Student: The target is a BLUF domain-containing protein from Sphingomonas, and the binder is an antibody Fv. Where do they meet?

Target: MQIIIYISRAKQNFTSGDLADLRDLADARNRSEDITGLLLSDGTRFIQALEGDAAAVQTVMDRIAKDPRHNNISYFRPITTNYRQFGKWTTEYLDERDLCEGRGFFDCVMRHVADVECDSIKAAFIGFAALSLSR

Starting antibody: VH: EVQLVQSGAEVKKPGESLKISCKGSGYVFPYFYIGWVRQMPGKGLEWMGDILVADGKAYYSEKFKVQVTISADKSISTAYLQWSSLKASDTAMYYCARTLEPFFLELAYWGQGTLVTVSS VL: DIVMTQTPLSLSVTPGQPASISCRSSQSLYGRGSENNLHWYLQKPGQSPQLLIYEVSNRAEGVPDRFSGSGSGTDFTLKISRVEAEDVGVYYCMQTSDGSLTFGQGTKVEIK

The predicted pose of the binder on its target:
Amino acid sequence: MQIIIYISRAKQNFTSGDLADLRDLADARNRSEDITGLLLSDGTRFIQALEGDAAAVQTVMDRIAKDPRHNNISYFRPITTNYRQFGKWTTEYLDERDLCEGRGFFDCVMRHVADVECDSIKAAFIGFAALSLSR
Amino acid sequence: EVQLVQSGAEVKKPGESLKISCKGSGYVFPYFYIGWVRQMPGKGLEWMGDILVADGKAYYSEKFKVQVTISADKSISTAYLQWSSLKASDTAMYYCARTLEPFFLELAYWGQGTLVTVSS
Amino acid sequence: DIVMTQTPLSLSVTPGQPASISCRSSQSLYGRGSENNLHWYLQKPGQSPQLLIYEVSNRAEGVPDRFSGSGSGTDFTLKISRVEAEDVGVYYCMQTSDGSLTFGQGTKVEIK
């Protein structure tokens, strides 16, 4: 079981349509390889967690690292967990403009990580939300 | 603006304990790593370790992991570097620094330094 | 353990002339899915270190465009196109590829 978390900068003209395309591609691939996790964007940056079999996670991450839709990828330190932290093998996506029925990006992020038990993983996504609020 | 303000210079004797501080402001404190960097007199920079306050997890250089304790108190936005028993070889300038982005590792914002002098 | 080696260790430059500092790692700085795990710092006399270049080639905020970084794998270079008096100090490379932070031994830049 491996988890990879990264943060990156979206390309200059990244759109909500680009995000939807990225989501559809990732959902199909991750489902077939039993990868669970979460992808968030605030329009300027991405944060993503990929969780699953180590070989599968690394293969997916190698392809993500070469994706021209983002750059300046920075990986979090390795996280060891005893249990799968994301309940489903599908990856979920958030666009801050439409999420959580207008409750705001931070509250939506908190809801998406509510069932995550590992504090380090929670902190990653909460930290991303806090960065977004500082804008 | 992002600021890191460190506690003042210390003059200590070998065997004494010490805890120095680094108070952060101008950002959401728990979500960045705060690192500690040692600079011995006339020498280069050495990363000692860092802490992410949000998860309470400290990471240490192998060289320093049994020599110091890194901790934080998020209620007062402060990180700490602590020795249980100082040695003369601990005489150095100690910097704290915050990373550029949440959860990134490159150090971007530096405190002013705390000079620690340990002598008989 | 990753070892970071800088050359030269000392550099004396006539004002207005270029300077180049090399940083070599004992192993590839590809790690955690990125090749961009190399950063540059300047410590001016009597001051705290400051970030100059992050992720190989990105200038930090407020850093003049006469500073540039390049390289990949194990070999990285910091260039100053025209050295000014305010550029005096010790330059450090630093790697982050393995989750630890390792500084090079430093390059002292002086004006002659």

Tutor: The site combines strands, loops and helices, with hydrophobic patches beside charged residues such as Arg45 and Arg77. Every verdict on binding comes from a predicted interface score, and the structures too are computed, not measured. Numbering is sequential along each chain, and residues without a chain label are the target's.

Student: How does light-chain tyrosine 54 to leucine fare?

Tutor: This framework tyrosine only grazes Asn72. Predicted affinity holds level, so the start remains the running best. Leucine makes no lasting contact, suggesting the ring contributes little.

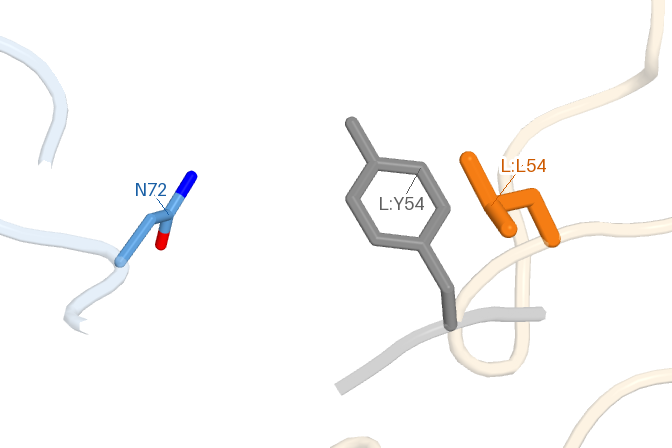
Light-chain tyrosine 54 to leucine near Asn72, with the old side chain gray, the new one orange and the target blue. These views use one predicted model apiece and draw its polar contacts as dashes; a bond that most other predictions lack is treated as absent in the text.

Student: And heavy-chain tyrosine 31 to leucine?

Tutor: In CDR-H1, the tyrosine rests on Ile126 and Gly127. Predicted affinity falls, and the swap is dropped. No reliable pose emerges, but a broad ring may cover this helix better than a branched side chain.

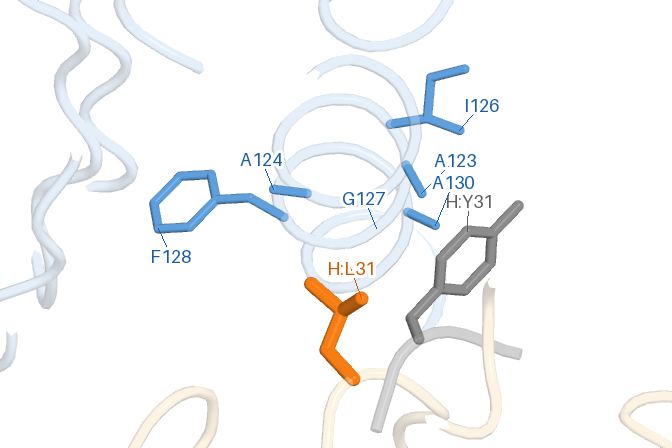
Heavy-chain tyrosine 31 to leucine, with target residues including Ile126 and Gly127.

Student: What about light-chain glycine 33 to isoleucine?

Tutor: This CDR-L1 glycine hydrogen-bonds to Tyr75 through its backbone. The candidate is inferior by the score and is set aside. Its pose is uncertain; the loop may need glycine's small size or backbone freedom.

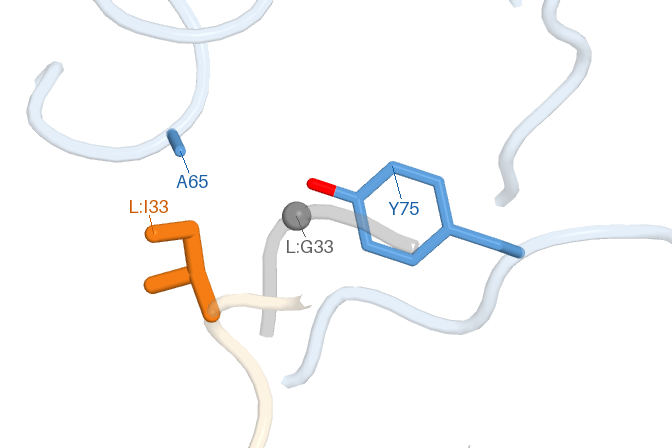
Light-chain glycine 33 to isoleucine, beside Ala65 and Tyr75.

Student: What does heavy-chain valine 28 to leucine do?

Tutor: The valine, in CDR-H1, lies against Ala130. Predicted affinity rises, making this the running best. Leucine keeps that contact, and light-chain Arg32 gains a backbone-to-backbone hydrogen bond with Tyr75. The longer nonpolar side chain probably meets the helix more comfortably.

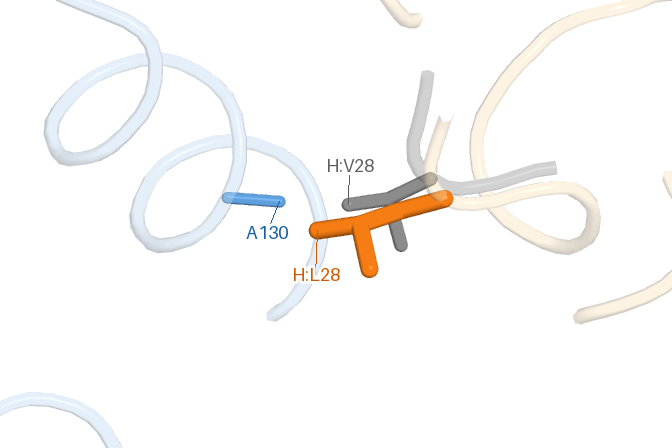
Heavy-chain valine 28 to leucine, next to Ala130.

Student: And heavy-chain aspartate 50 to glutamate?

Tutor: This CDR-H2 aspartate forms a salt bridge with Arg77. Predicted affinity decreases sharply, so aspartate stays. The candidate cannot be placed with confidence. Since the charge is unchanged, the extra length is the likely problem.

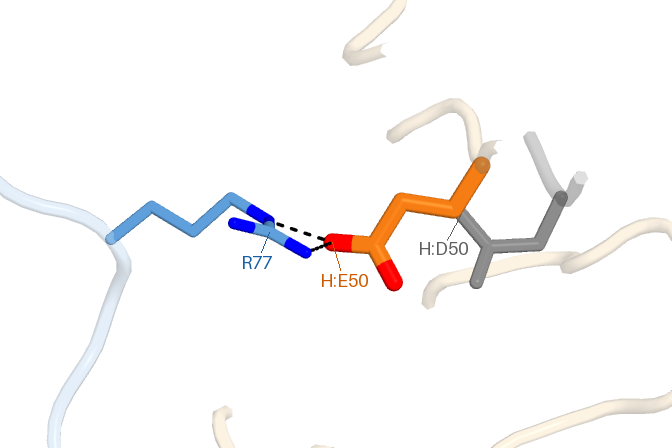
Heavy-chain aspartate 50 to glutamate, with Arg77.

Student: How about heavy-chain phenylalanine 103 to tyrosine?

Tutor: The CDR-H3 ring sits against Ile7, Phe76 and Ala124. The score is about even, and phenylalanine stays. Tyrosine touches Ile7, Phe76 and Leu131 and hydrogen-bonds to Arg45, while heavy-chain Leu52 gains contact with Ala123. The new bond may only repay the cost of taking the hydroxyl out of water.

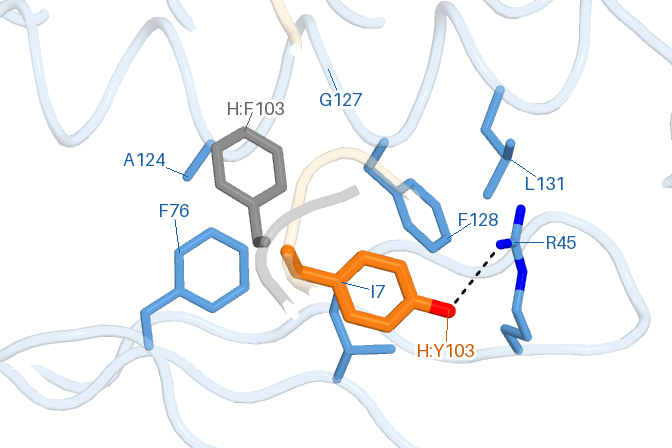
Heavy-chain phenylalanine 103 to tyrosine, among Ile7, Arg45, Phe76, Ala124 and Leu131.

Student: What comes of heavy-chain valine 53 to proline?

Tutor: This CDR-H2 valine has no consistent target contact. The candidate is superior by the score and becomes the running best. Proline makes none either, but heavy-chain Tyr33 now leans on Arg77, and light-chain Glu55 forms a salt bridge with Arg9. Proline may stiffen the loop in a useful shape.

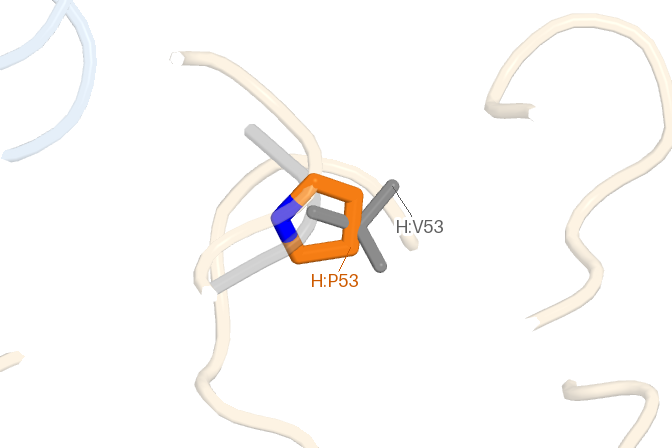
Heavy-chain valine 53 to proline, with no target residue near enough to draw.

Student: And next door, heavy-chain leucine 52 to valine?

Tutor: The leucine just brushes Ala123. Predicted affinity decreases, so leucine is kept. Valine brushes it too, but heavy-chain Tyr33 loses Arg77, and light-chain Arg32 loses its backbone-to-backbone bond with Tyr75. Leucine's bulk may help position other residues.

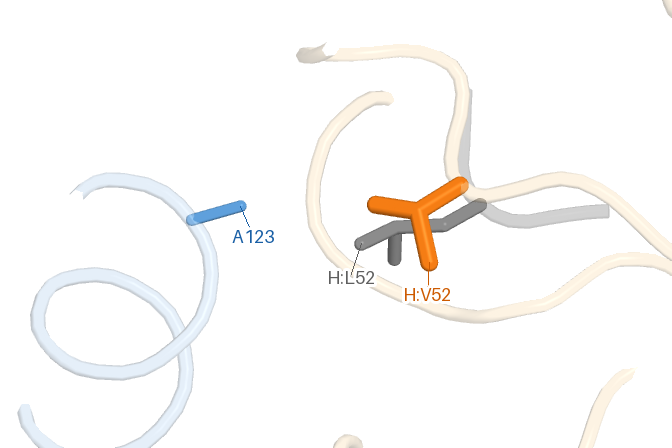
Heavy-chain leucine 52 to valine, near Ala123.

Student: What about light-chain valine 56 to isoleucine?

Tutor: This CDR-L2 valine has no regular partner on the target. Predicted affinity is essentially unchanged, and the running best stands. Isoleucine finds no partner either, which probably explains the indifference.

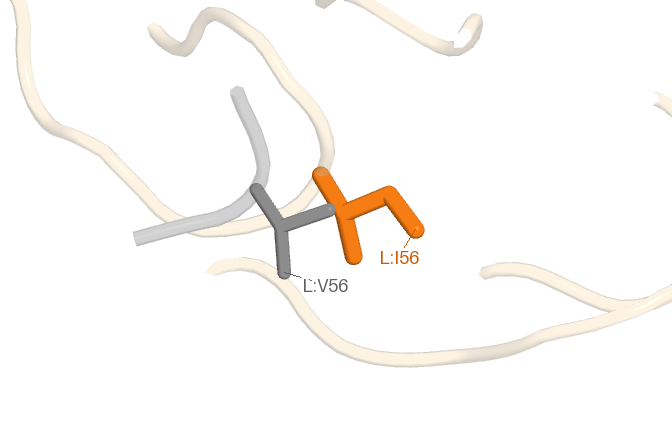
Light-chain valine 56 to isoleucine, with no target residue in drawing range.

Student: What if light-chain arginine 32 to asparagine comes together with light-chain glutamate 55 to leucine?

Tutor: The CDR-L1 arginine hydrogen-bonds to Ser74 and the Tyr75 backbone; the CDR-L2 glutamate pairs with Arg9 and hydrogen-bonds to Asn72. Predicted affinity increases, and both swaps enter the running best. Asparagine hydrogen-bonds to Asp62 and holds Tyr75 through packing and a backbone bond, while leucine has no stable contact. Elsewhere, heavy-chain Phe103 gains Tyr6, heavy-chain Leu105 gains Arg77 and light-chain Glu35 bonds to Asn72, though heavy-chain Phe104 loses Ile7. This candidate alone cannot divide the credit.

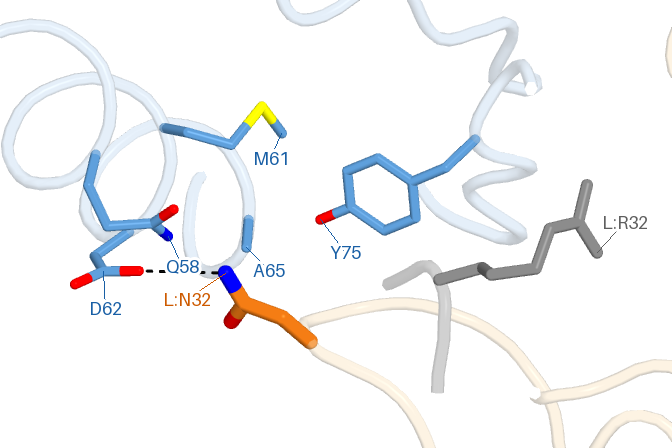
Light-chain arginine 32 to asparagine near Asp62 and Tyr75, with the old binder overlaid on the new pose.

Student: And light-chain asparagine 32 to arginine, by itself?

Tutor: The asparagine engages Asp62 and Tyr75. With arginine back, predicted affinity falls, so asparagine stays. Arginine keeps Tyr75 but lacks the Asp62 bond, and heavy-chain Phe103 loses Tyr6 and Ile7, despite gains elsewhere. The compact amide seems to fit better.

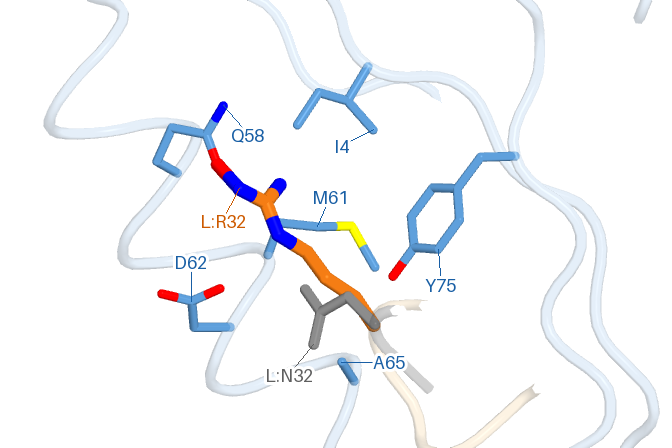
Light-chain asparagine 32 to arginine, with Asp62, Ala65 and Tyr75.

Student: How does heavy-chain phenylalanine 104 to isoleucine compare?

Tutor: This CDR-H3 ring presses on Ser74. The candidate is superior by the score and takes over as the running best. Isoleucine only skims Ser74, but heavy-chain Phe103 now reaches that serine, and heavy-chain Phe32 meets Ala130 and Leu131. A smaller side chain may let the other rings settle closer.

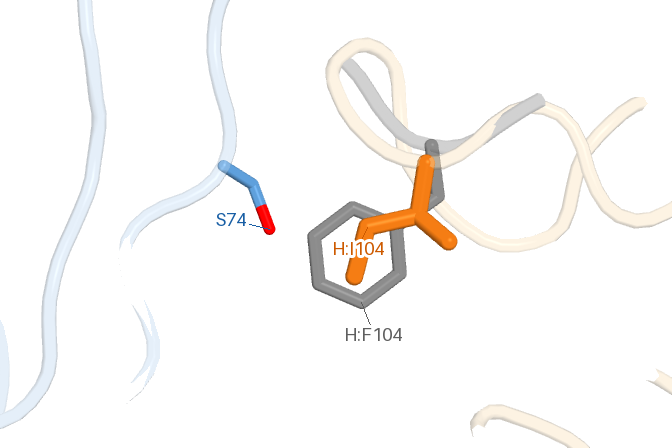
Heavy-chain phenylalanine 104 to isoleucine, beside Ser74.

Student: What about light-chain leucine 55 to glutamate?

Tutor: The leucine has no persistent target contact. Predicted affinity decreases, and leucine is retained. Glutamate restores the Arg9 salt bridge, but heavy-chain Phe32 loses Ala130 and Leu131, and heavy-chain Phe103 loses Ile5. The bridge may come at the expense of better hydrophobic packing.

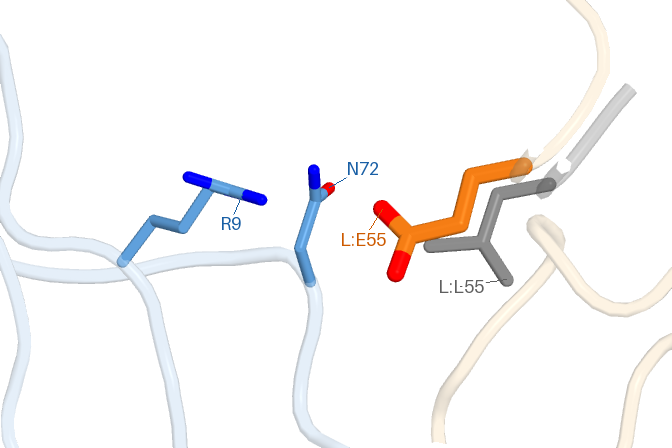
Light-chain leucine 55 to glutamate, with Arg9 and Asn72.

Student: And heavy-chain phenylalanine 103 to asparagine?

Tutor: The ring now nestles among Ile5, Tyr6, Ile7, Ile47, Ser74, Phe76 and Ala124. Predicted affinity stays about the same, and the running best keeps phenylalanine. Asparagine retains Ile7 and Phe76 and hydrogen-bonds to the Ser74 backbone, while heavy-chain Pro102 gains Phe76 and Leu131. Those additions may offset the missing ring.

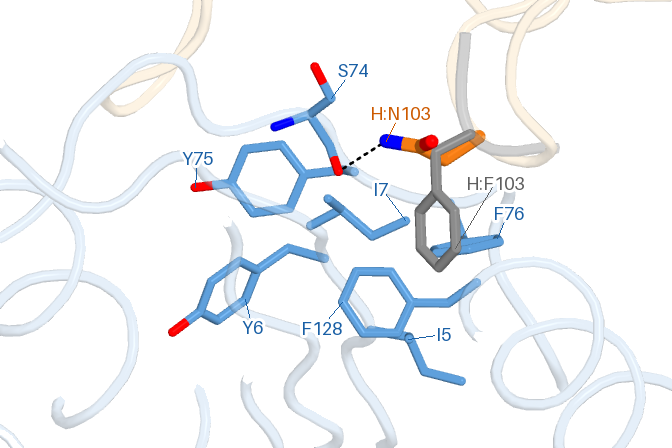
Heavy-chain phenylalanine 103 to asparagine, among Ile5, Ile7, Ser74 and Phe76.

Student: What happens with heavy-chain aspartate 55 to leucine?

Tutor: This CDR-H2 aspartate lies against Asp119 and Ser120, hydrogen-bonding to the serine. The candidate is far inferior by the score and is discarded. Leucine touches both, plus Ala123, but cannot form the bond. The pose shifts, and heavy-chain Phe103 loses Ile5, Tyr6 and Ile7, suggesting the bond helps anchor the antibody.

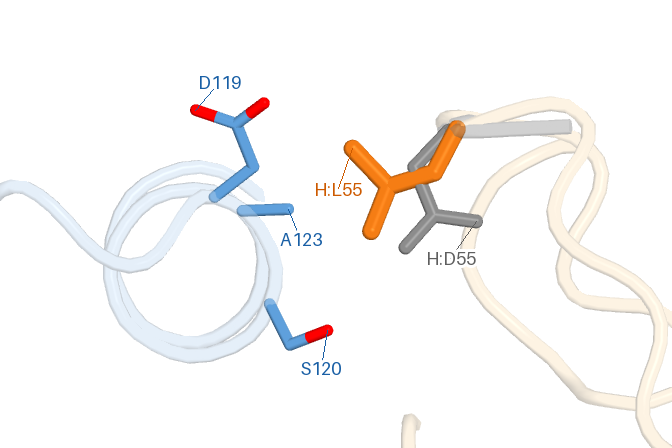
Heavy-chain aspartate 55 to leucine near Asp119, Ser120 and Ala123, with the old binder overlaid on the new pose.

Student: And heavy-chain phenylalanine 103 to leucine?

Tutor: The ring occupies the same largely hydrophobic pocket around Ile7 and Phe76. Predicted affinity falls, so phenylalanine remains. Leucine keeps Ile5, Ile7, Phe76 and Ala124 but gives up Tyr6, Ile47 and Ser74. Perhaps it suffers from having neither an aromatic ring nor asparagine's compensating hydrogen bond.

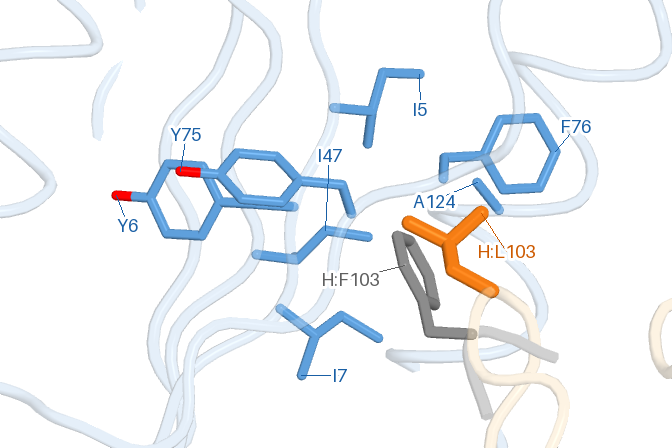
Heavy-chain phenylalanine 103 to leucine, among Ile5, Tyr6, Ile7, Ile47, Phe76 and Ala124.

Student: How about heavy-chain leucine 28 to aspartate?

Tutor: In the running best, this leucine rests on Phe106. Predicted affinity falls steeply, and the swap is rejected. Aspartate touches Leu131 in a shifted pose, where heavy-chain Tyr31 loses Ala123 and Ile126 and heavy-chain Phe32 loses Ala130. A charge probably suits this nonpolar surface poorly.

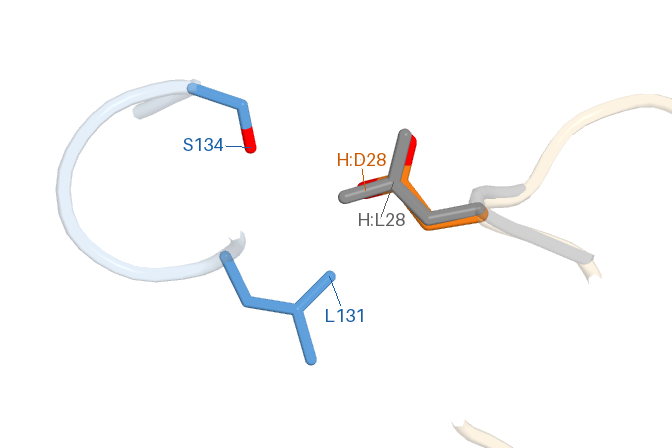
Heavy-chain leucine 28 to aspartate near Leu131 and Ser134, with the old binder overlaid on the new pose.

Student: Which candidate is best overall?

Tutor: The one carrying heavy-chain Leu28, Pro53 and Ile104 with light-chain Asn32 and Leu55. It is far superior to the start by the score, and its interface is predicted with confidence.

Its sequence: VH: EVQLVQSGAEVKKPGESLKISCKGSGYLFPYFYIGWVRQMPGKGLEWMGDILPADGKAYYSEKFKVQVTISADKSISTAYLQWSSLKASDTAMYYCARTLEPFILELAYWGQGTLVTVSS VL: DIVMTQTPLSLSVTPGQPASISCRSSQSLYGNGSENNLHWYLQKPGQSPQLLIYLVSNRAEGVPDRFSGSGSGTDFTLKISRVEAEDVGVYYCMQTSDGSLTFGQGTKVEIK

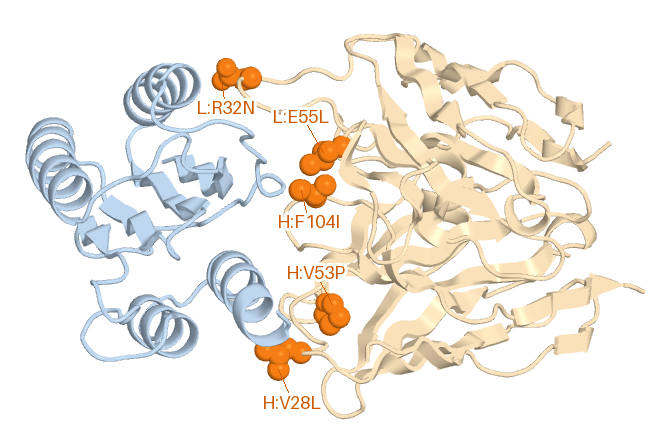
The whole final complex, with the target pale blue, the binder pale orange and side chains that differ from the start as orange spheres.

Student: So what does this target want from a binder?

Tutor: The predictions favor nonpolar cover for the helical surface: leucine at heavy-chain position 28 and tyrosine's ring at 31, with heavy-chain Phe32 alongside. They favor short acidic anchors, heavy-chain Asp50 for Arg77 and heavy-chain Asp55 for Ser120. The pocket around Ile7 and Phe76 accepts phenylalanine, tyrosine or asparagine at heavy-chain position 103. Beside Tyr75, compact light-chain Asn32 and Gly33 supply backbone hydrogen bonds. Heavy-chain Leu52, Pro53 and Ile104 and light-chain Leu55 are preferred despite little direct contact, probably because they help other residues sit well.

In the heavy chain, the predictions argue most against aspartate at 28, a longer acid at 50 and leucine at 55, and also against leucine at 31 or 103. In the light chain, they disfavor arginine at 32, isoleucine at 33 and glutamate at 55, even though that glutamate makes a salt bridge.